The binder covered a largely helical surface of the DNA replication complex GINS protein PSF1 from Yarrowia lipolytica, where exposed aromatic and aliphatic side chains lay beside a cluster of basic residues.

Target sequence: MLGDTALKLVHDSRRTAALDLLPAYQEELVRGVCREIRQLDASINKTQDEPGYDPQDRVAHCNLLVQHLAMRRDKRCLLAYQFTRARRMNEAAWKQTEEPNLNGNEQEYMKAYEDLIVDIKGPYTDIDLTGSLEPPNDVFIDVRVLQSVGEVQTEYGVFNLEKDSQFFVRRSDVQTLLLQGYLKEI

Starting minibinder, 63 residues: MDDFFGGKDSSEFLEEDLDQFEDYLKDNLKDLLKGLGFSDDEIDKIFKLMTKLFENYLKKNLS

The two are predicted to dock like this:
């Protein structure tokens, strides 16, 4: 039945709010919702591509509308699930509490977020020790892409560096590209 | 990733959730970052970086 798997994700997200620790990532549910979205998209395209398709046919229009609404609900549920888990990982990172039930991608996300927190705090710890407060401008910079480089892996994720795009990044992640002239500090 | 979501509105869908994620950051972290001495402009840029991290995480989990 359409949307049953997505509803299970919503229930898991609501249960998570009552728990001290995140439950295990629901990989099978996520895969099932993704599969349903793909099936709905293929069904819609097949119907619209038929030689006899009439967009004024009320029955065909209603059937496509139901399928579009089902896809939209499934996508919303997937993103809400991921958003809820990310908020909990962010909270755990700030509290310095461990989450033992993360999948590999979640462990990478939480580590990168923790490293960002350390970078944020570190300059102010150093400034306090010297008795002066200065913004940590050189840790994070704005850059403009001068030549397309493609995807670049950083600690905070994959950036697609297309010409004329602008990014706010950690200087150390892009220092080589700056020196090579692919990026310009703004 | 866009093929996975299907349809022309897939990027608009993700943009709404990324905006909500950035609003969540503003509601929960803005005062903390101000207390650490960051300007409003710097805080906005930090939130955009955190939002980019979340976006890349989404792409990995949904691919």
């Amino acid at each position: 039945m359409l949307g049953d798997t997505a509803l299970k994700l919503v229930h898991d997200s609501r249960r998570t709010a009552a728990l001290d620790l995140l439950p295990a990532y629901q990989e099978e549910l996520v895969r099932g919702v993704c599969r349903e979205i793909r099936q709905l998209d293929a069904s819609i395209n097949k119907t619209q591509d038929e030689p006899g398709y009439d967009p004024q046919d009320r029955v065909a229009h209603c059937n496509l509308l139901v399928q579009h609404l089902a896809m939209r609900r499934d996508k919303r549920c997937l993103l809400a699930y991921q958003f809820t888990r990310a908020r909990r990982m962010n909270e755990a990172a700030w509290k310095q509490t461990e989450e033992p039930n993360l999948n590999g991608n979640e462990q990478e996300y939480m580590k990168a977020y923790e490293d960002l927190i350390v970078d944020i705090k570190g300059p102010y710890t150093d400034i306090d020790l010297t008795g002066s407060l200065e913004p940590p401008n050189d840790v994070f910079i704005d850059v403009r892409v001068l030549q397309s480089v493609g995807e670049v892996q950083t600690e905070y994720g994959v950036f697609n560096l297309e010409k004329d795009s602008q990014f706010f990044v950690r200087r150390s992640d892009v220092q080589t590209l700056l020196l090579q002239g692919y990026l310009k500090e703004i | 990733m866009d093929d996975f979501f299907g349809g022309k509105d897939s990027s608009e869908f993700l943009e709404e959730d990324l905006d909500q994620f950035e609003d969540y950051l503003k509601d929960n972290l803005k005062d903390l970052l101000k207390g650490l001495g960051f300007s409003d402009d710097e805080i906005d840029k930090i939130f955009k970086l955190m939002t980019k991290l979340f976006e890349n995480y989404l792409k990995k989990n949904l691919s």

Binder helix 1 ran from the target's basic R72, K75 and R76 past L79 and F83 to W94. Helix 2 returned along target I120, L116, Y113 and Y109 toward Q82 and N105. All structures and binding outcomes described here were computed, and none was measured. Each mutant was built on and compared with the template, the best design up to that point.

## Mutant 1

The modeled complex suggested that L36Y+F47I+Y57L left binding about unchanged. Binder Y57 had hydrogen-bonded to target Q82 and E106, whereas the smaller leucine only rested against Y25 and N105. Binder Y36 exchanged target Y124 for W94, and position 47 had no stable contact either way. The tyrosine's hydrogen bonds thus appeared dispensable, although compensation was possible. The starting design remained the template.

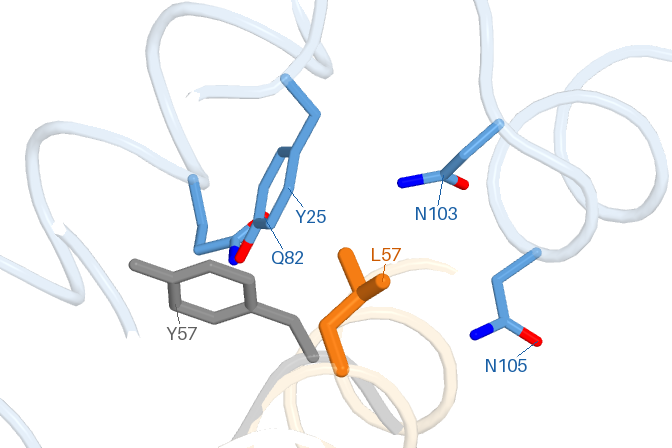
Y57L near target Y25, Q82 and N105, with the old side chain in gray, the new one in orange and target residues in blue. Here and below, any dashes link polar atoms that lie close in one sampled model; the text goes by what most predictions agree on, which may be fewer bonds.

## Mutant 2

For S11K+F13M+L49K, the predicted affinity improved, and this mutant became the template. Binder M13 lay against target R72, K75 and R76 as phenylalanine had, while position 11 stayed out of contact. Binder position 49 moved from target F140 to L116, which lysine's methylene groups could plausibly cover. Elsewhere, binder Y24 gained a hydrogen bond to target N90, and binder K45 lost its salt bridge to target D142. No single substitution could be credited.

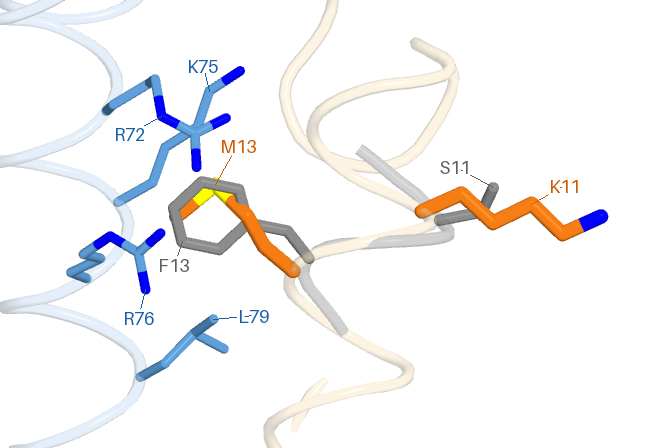
F13M and S11K with target R72, K75, R76 and L79.

## Mutant 3

The computed verdict on G6K+D9E+Q20V was essentially unchanged binding, and the template was kept. Binder E9 preserved the charge of aspartate and its salt bridge to target R72, while K6 found no lasting partner. Binder Q20 had only grazed target F83; valine packed against both F83 and V139, but the added nonpolar contact brought no net benefit in this combination.

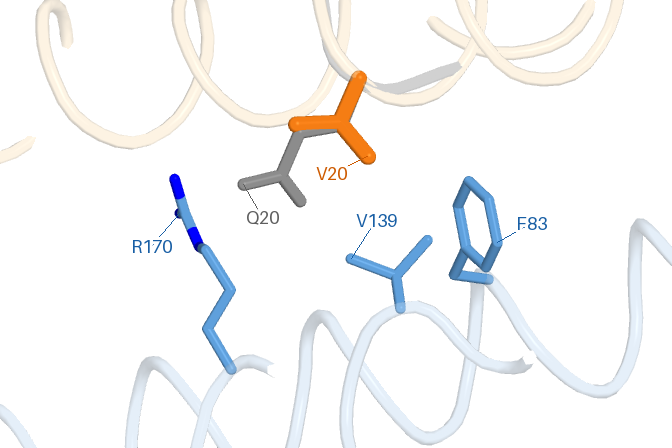
Q20V with target F83, V139 and R170.

## Mutant 4

Carrying D3E+I46L+L53M, the binder was predicted to bind worse than the template. Binder L53 had nestled among target Y109, A112, Y113 and L116, of which methionine retained only A112 and Y113. Binder L46 still met target I120, and binder E3 newly reached target R38. Branched leucine may have filled the site at position 53 better, although that substitution was not tested alone.

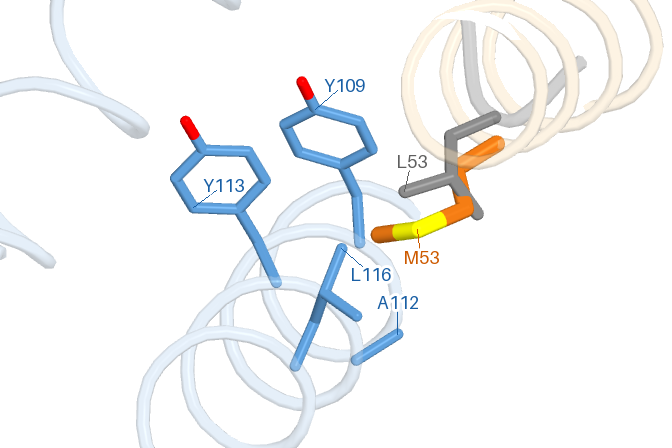
L53M with target Y109, A112, Y113 and L116.

## Mutant 5

When introduced into the template, D17W+L29S+F38L had no clear effect on modeled binding and was not retained. The indole of binder W17 extended a contact with target L79 to A80 and F83. In contrast, the smaller binder residues S29 and L38 scarcely reached target W94 and I120, respectively. Packing gained in one place may have offset packing lost in the others.

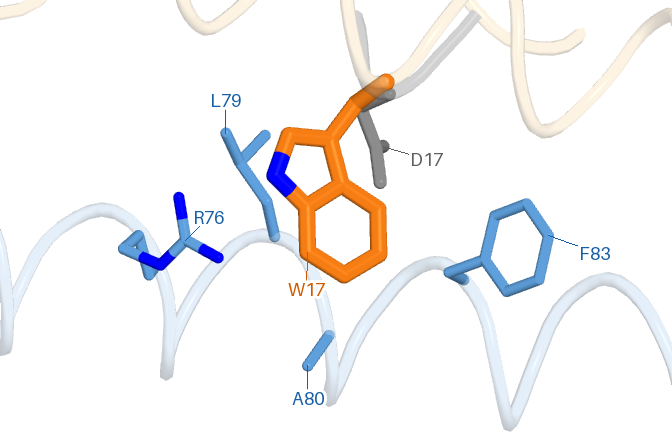
D17W with target R76, L79, A80 and F83.

## Mutant 6

Modeling suggested that D2S+M13Y+L62Y greatly loosened binding. Binder S2 removed a negative charge near target D41, and binder Y13 hydrogen-bonded to target R72 but lost K75. Binder Y62 added a hydrogen bond to the backbone of target L78. These mostly favorable local changes did not explain the decline, but the binder also shifted, losing its D9 salt bridge to target R72 and its Y24 hydrogen bond to target N90.

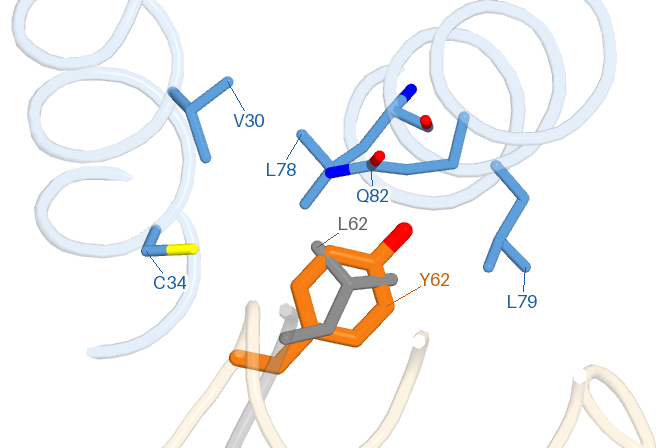
L62Y with target V30, L78, L79 and Q82.

## Mutant 7

For L14A+L53F+Y57S, the predicted affinity declined sharply. The binder could not be placed reliably, so its new contacts were unknown. In the template, binder L14 had only skimmed target L79, whereas binder L53 and Y57 together covered a patch including target M89, Y109, Y113 and L116. Crowding by phenylalanine, a void left by serine, or both could have disrupted that packing.

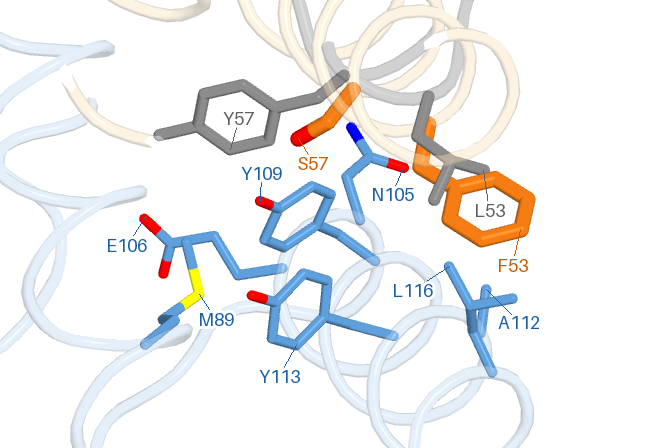
Y57S and L53F with target M89, E106, Y109, Y113 and L116.

## Mutant 8

The computed verdict on F54L+N61T+L62N was greatly reduced binding. Binder L54 kept target F83 but exchanged A86 for Y109. Binder T61 hydrogen-bonded to target Y25 in place of Q82 and N105, and binder N62 set a polar amide against target L78 while bonding to Q82. The pose shifted, and binder Y24 left target F83. Lost hydrophobic bulk at binder position 54 or 62 was a plausible cause.

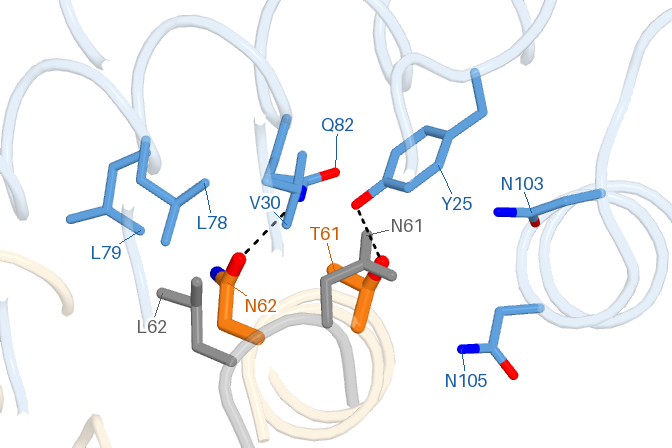
N61T and L62N with target Y25, L78, Q82 and N105.

## Mutant 9

With L32W+K34I+K49L, the binder was expected to bind slightly worse than the template. Binder W32 reached beyond target W94 to I117, I120 and K121, and binder L49 traded target L116 for F140, Y156 and F168. Position 34 remained unengaged. The extra packing came with a shifted pose that broke the salt bridge from binder E16 to target R76 and separated binder Y24 from target F83 and N90, perhaps outweighing the gains.

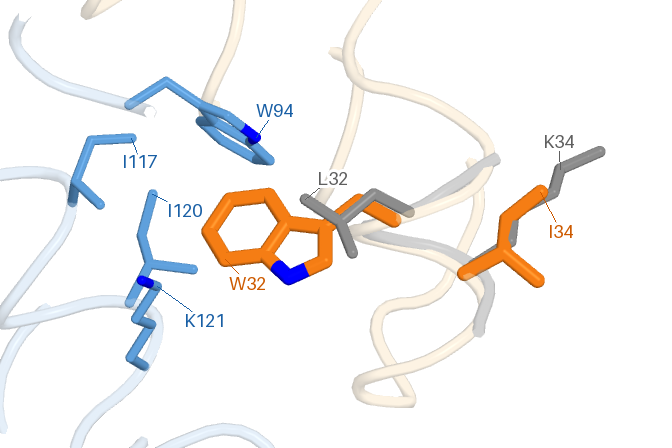
L32W and K34I with target W94, I117, I120 and K121.

## Mutant 10

Introducing K34L+M50W+N61M severely impaired predicted binding. Binder W50 kept target Y113 and added L116 and a hydrogen bond to Y109, while binder L34 made no stable contact. Binder M61 packed against target Q82 and N105 without asparagine's hydrogen bonds. Accommodating the bulky indole may have caused the accompanying shift, in which binder D9 and S10 lost their polar links to target R72 and K75.

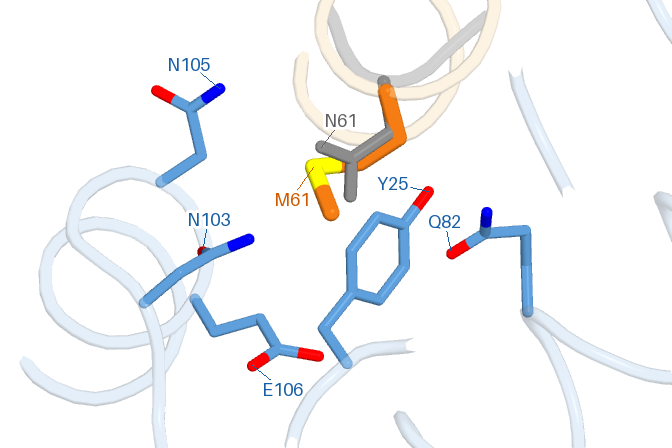
N61M with target Y25, Q82, N105 and E106.

## Mutant 11

The modeled complex indicated that D2N+F4S+L29I loosened binding. The ring of binder F4 had lain against target I37, K75 and L78; serine instead touched C34 and hydrogen-bonded to R38. Binder I29 kept target W94, and binder N2 removed the like-charge pairing with target D41. Loss of an aromatic anchor in the N-terminal loop seemed the likeliest cause, together with the loss of salt bridges from binder D9 and E16.

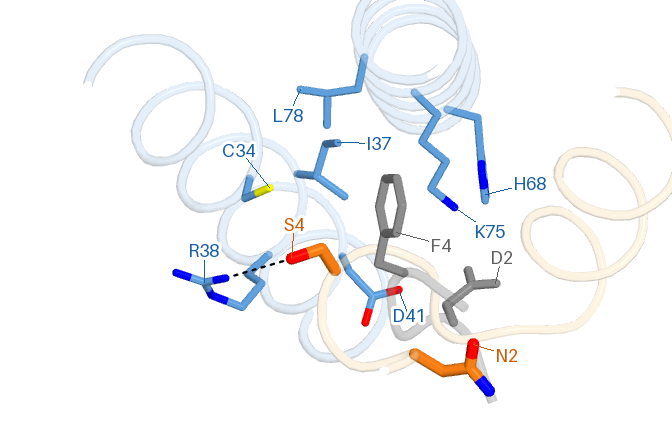
F4S and D2N with target C34, I37, R38, D41, K75 and L78.

## Mutant 12

For F38Y+K60R+N61H, the predicted affinity held steady, and the template stayed in place. Binder Y38 added a hydrogen bond to the backbone of target I120 and contact with Y124. Binder R60 conserved the salt bridge to target E108, and binder H61 bonded to target N103 instead of Q82 and N105. Preserving the ring at position 38 and the positive charge at 60 may explain the tolerance.

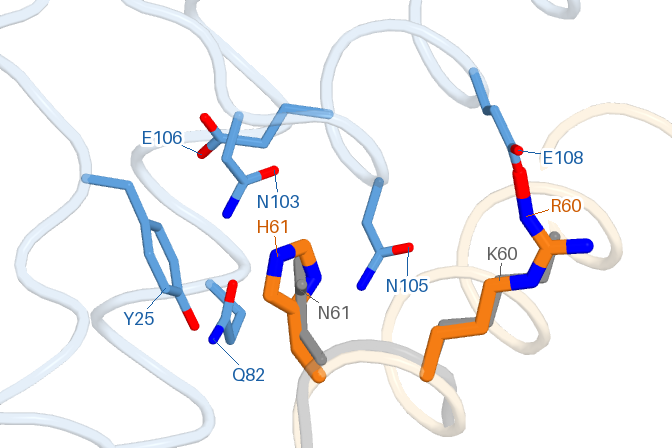
N61H and K60R with target Q82, N103, N105 and E108.

## Mutant 13

The computed verdict on M13L+K49M+N61T was slightly improved binding, and all three substitutions entered the template. Binder L13 retained target R72, K75 and R76. Binder M49 stayed on target L116, where an uncharged chain may have been easier to bury. Binder T61 hydrogen-bonded to target Y25, as in mutant 8, suggesting that the earlier decline owed more to F54L or L62N.

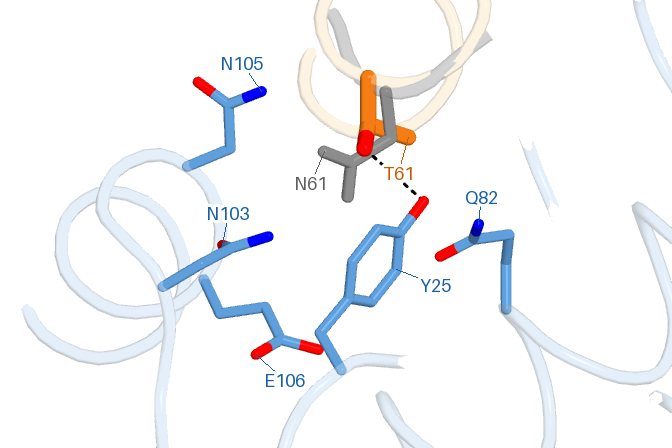
N61T with target Y25, Q82 and N105.

## Mutant 14

Carrying L13D+K60D+T61K, the binder was predicted to bind far worse than the template, and no dependable pose emerged. K60D reversed the charge that had paired with target E108, probably turning attraction into repulsion. L13D removed a nonpolar side chain from target R72, K75 and R76, and T61K put a long cation where threonine had met target Y25 and Q82. Their contributions could not be separated.

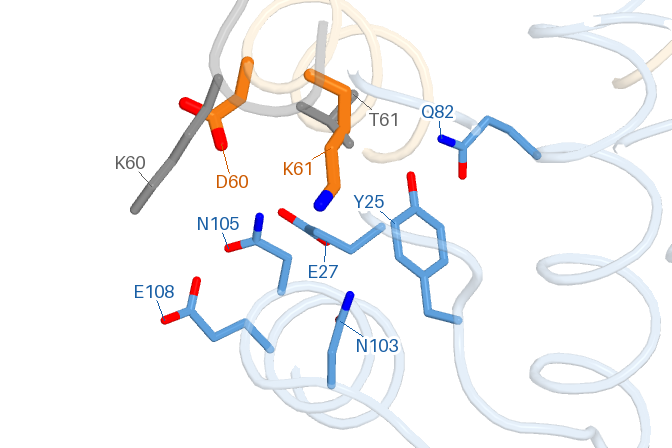
T61K and K60D with target Y25, Q82, N105 and E108.

## Mutant 15

Once introduced, L36Y+Y57L+L62F slightly improved modeled binding, giving a new template. Binder Y36 spread from target Y124 to I120 and K121, and binder F62 added target V30 to L78 and Q82. Binder L57 gave up the hydrogen bond to target Q82 but, unlike in mutant 1, kept its packing with Q82, E106 and Y109 as well as N105. Broader aromatic coverage plausibly supplied the small gain.

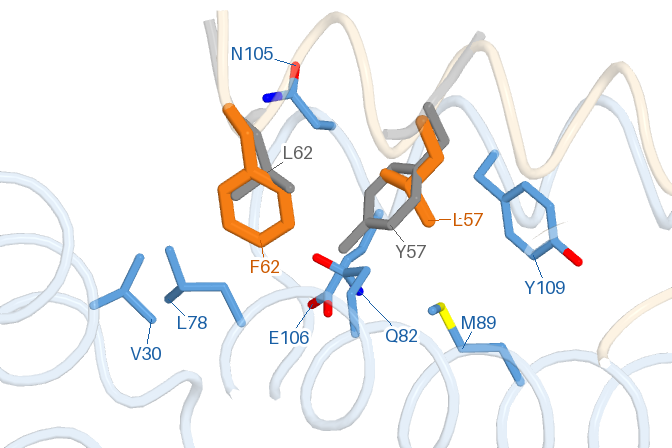
Y57L and L62F with target V30, L78, Q82, E106 and Y109.

## Mutant 16

Modeling suggested that L57S+T61N+F62L greatly loosened binding. The binder adopted a different pose, with S57 only brushing target Y25, Q82 and N105. Binder N61 moved to target E27 and R31, and binder L62 hardly reached target R38. Because earlier templates had carried both N61 and L62, the likeliest cause was the small, polar serine at position 57, also present in mutant 7.

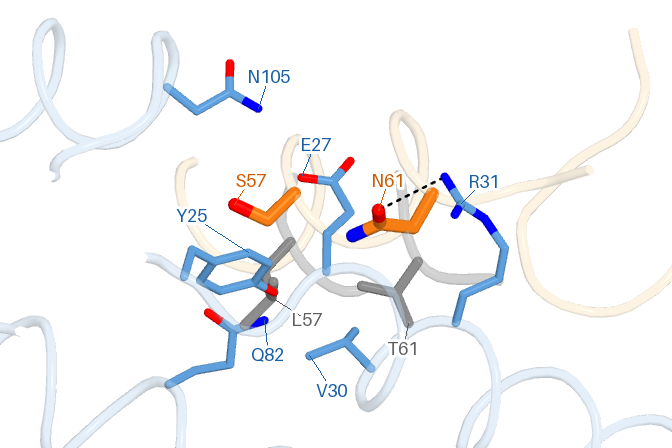
L57S and T61N with target Y25, E27, R31, Q82 and N105.

## Final design and target preferences

Mutant 15 was the best design overall and was predicted to bind far better than the starting binder, from which it differed by S11K+F13L+L36Y+L49M+Y57L+N61T+L62F.

Final sequence: MDDFFGGKDSKELLEEDLDQFEDYLKDNLKDLLKGYGFSDDEIDKIFKMMTKLFENLLKKTFS

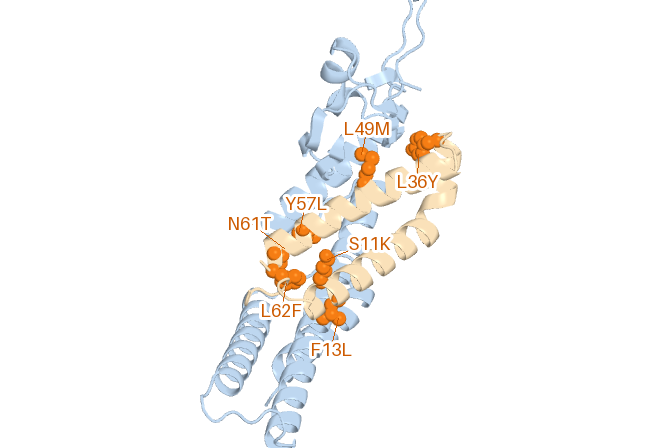
The final complex, with the target in pale blue, the binder in pale orange and side chains that differ from the start as orange spheres.

Since substitutions came in groups, preferences at single positions remained inferences. The predictions favored a hydrophobic face on binder helix 2, with M49, M50 and L53 over the patch around target Y113 and L116, binder F54 against target F83, and leucine or tyrosine at position 57 against target Y109. Near the binder's termini, they favored F4 and either phenylalanine or leucine at position 62, both on target L78. Helix 1 was best served by leucine or methionine at position 13, acidic residues at 9 and 16 facing target R72 and R76, and tyrosine or leucine at 36 beside target Y124. Lysine or arginine at binder position 60 complemented target E108.

The predictions disfavored designs with small polar residues at binder position 4, 57 or 62, aspartate at 13 and 60, tyrosine at 13 and 62, tryptophan at 50, or methionine or phenylalanine at 53. They favored added packing only when both helices stayed seated, as every mutant that shifted the pose was predicted to bind more weakly.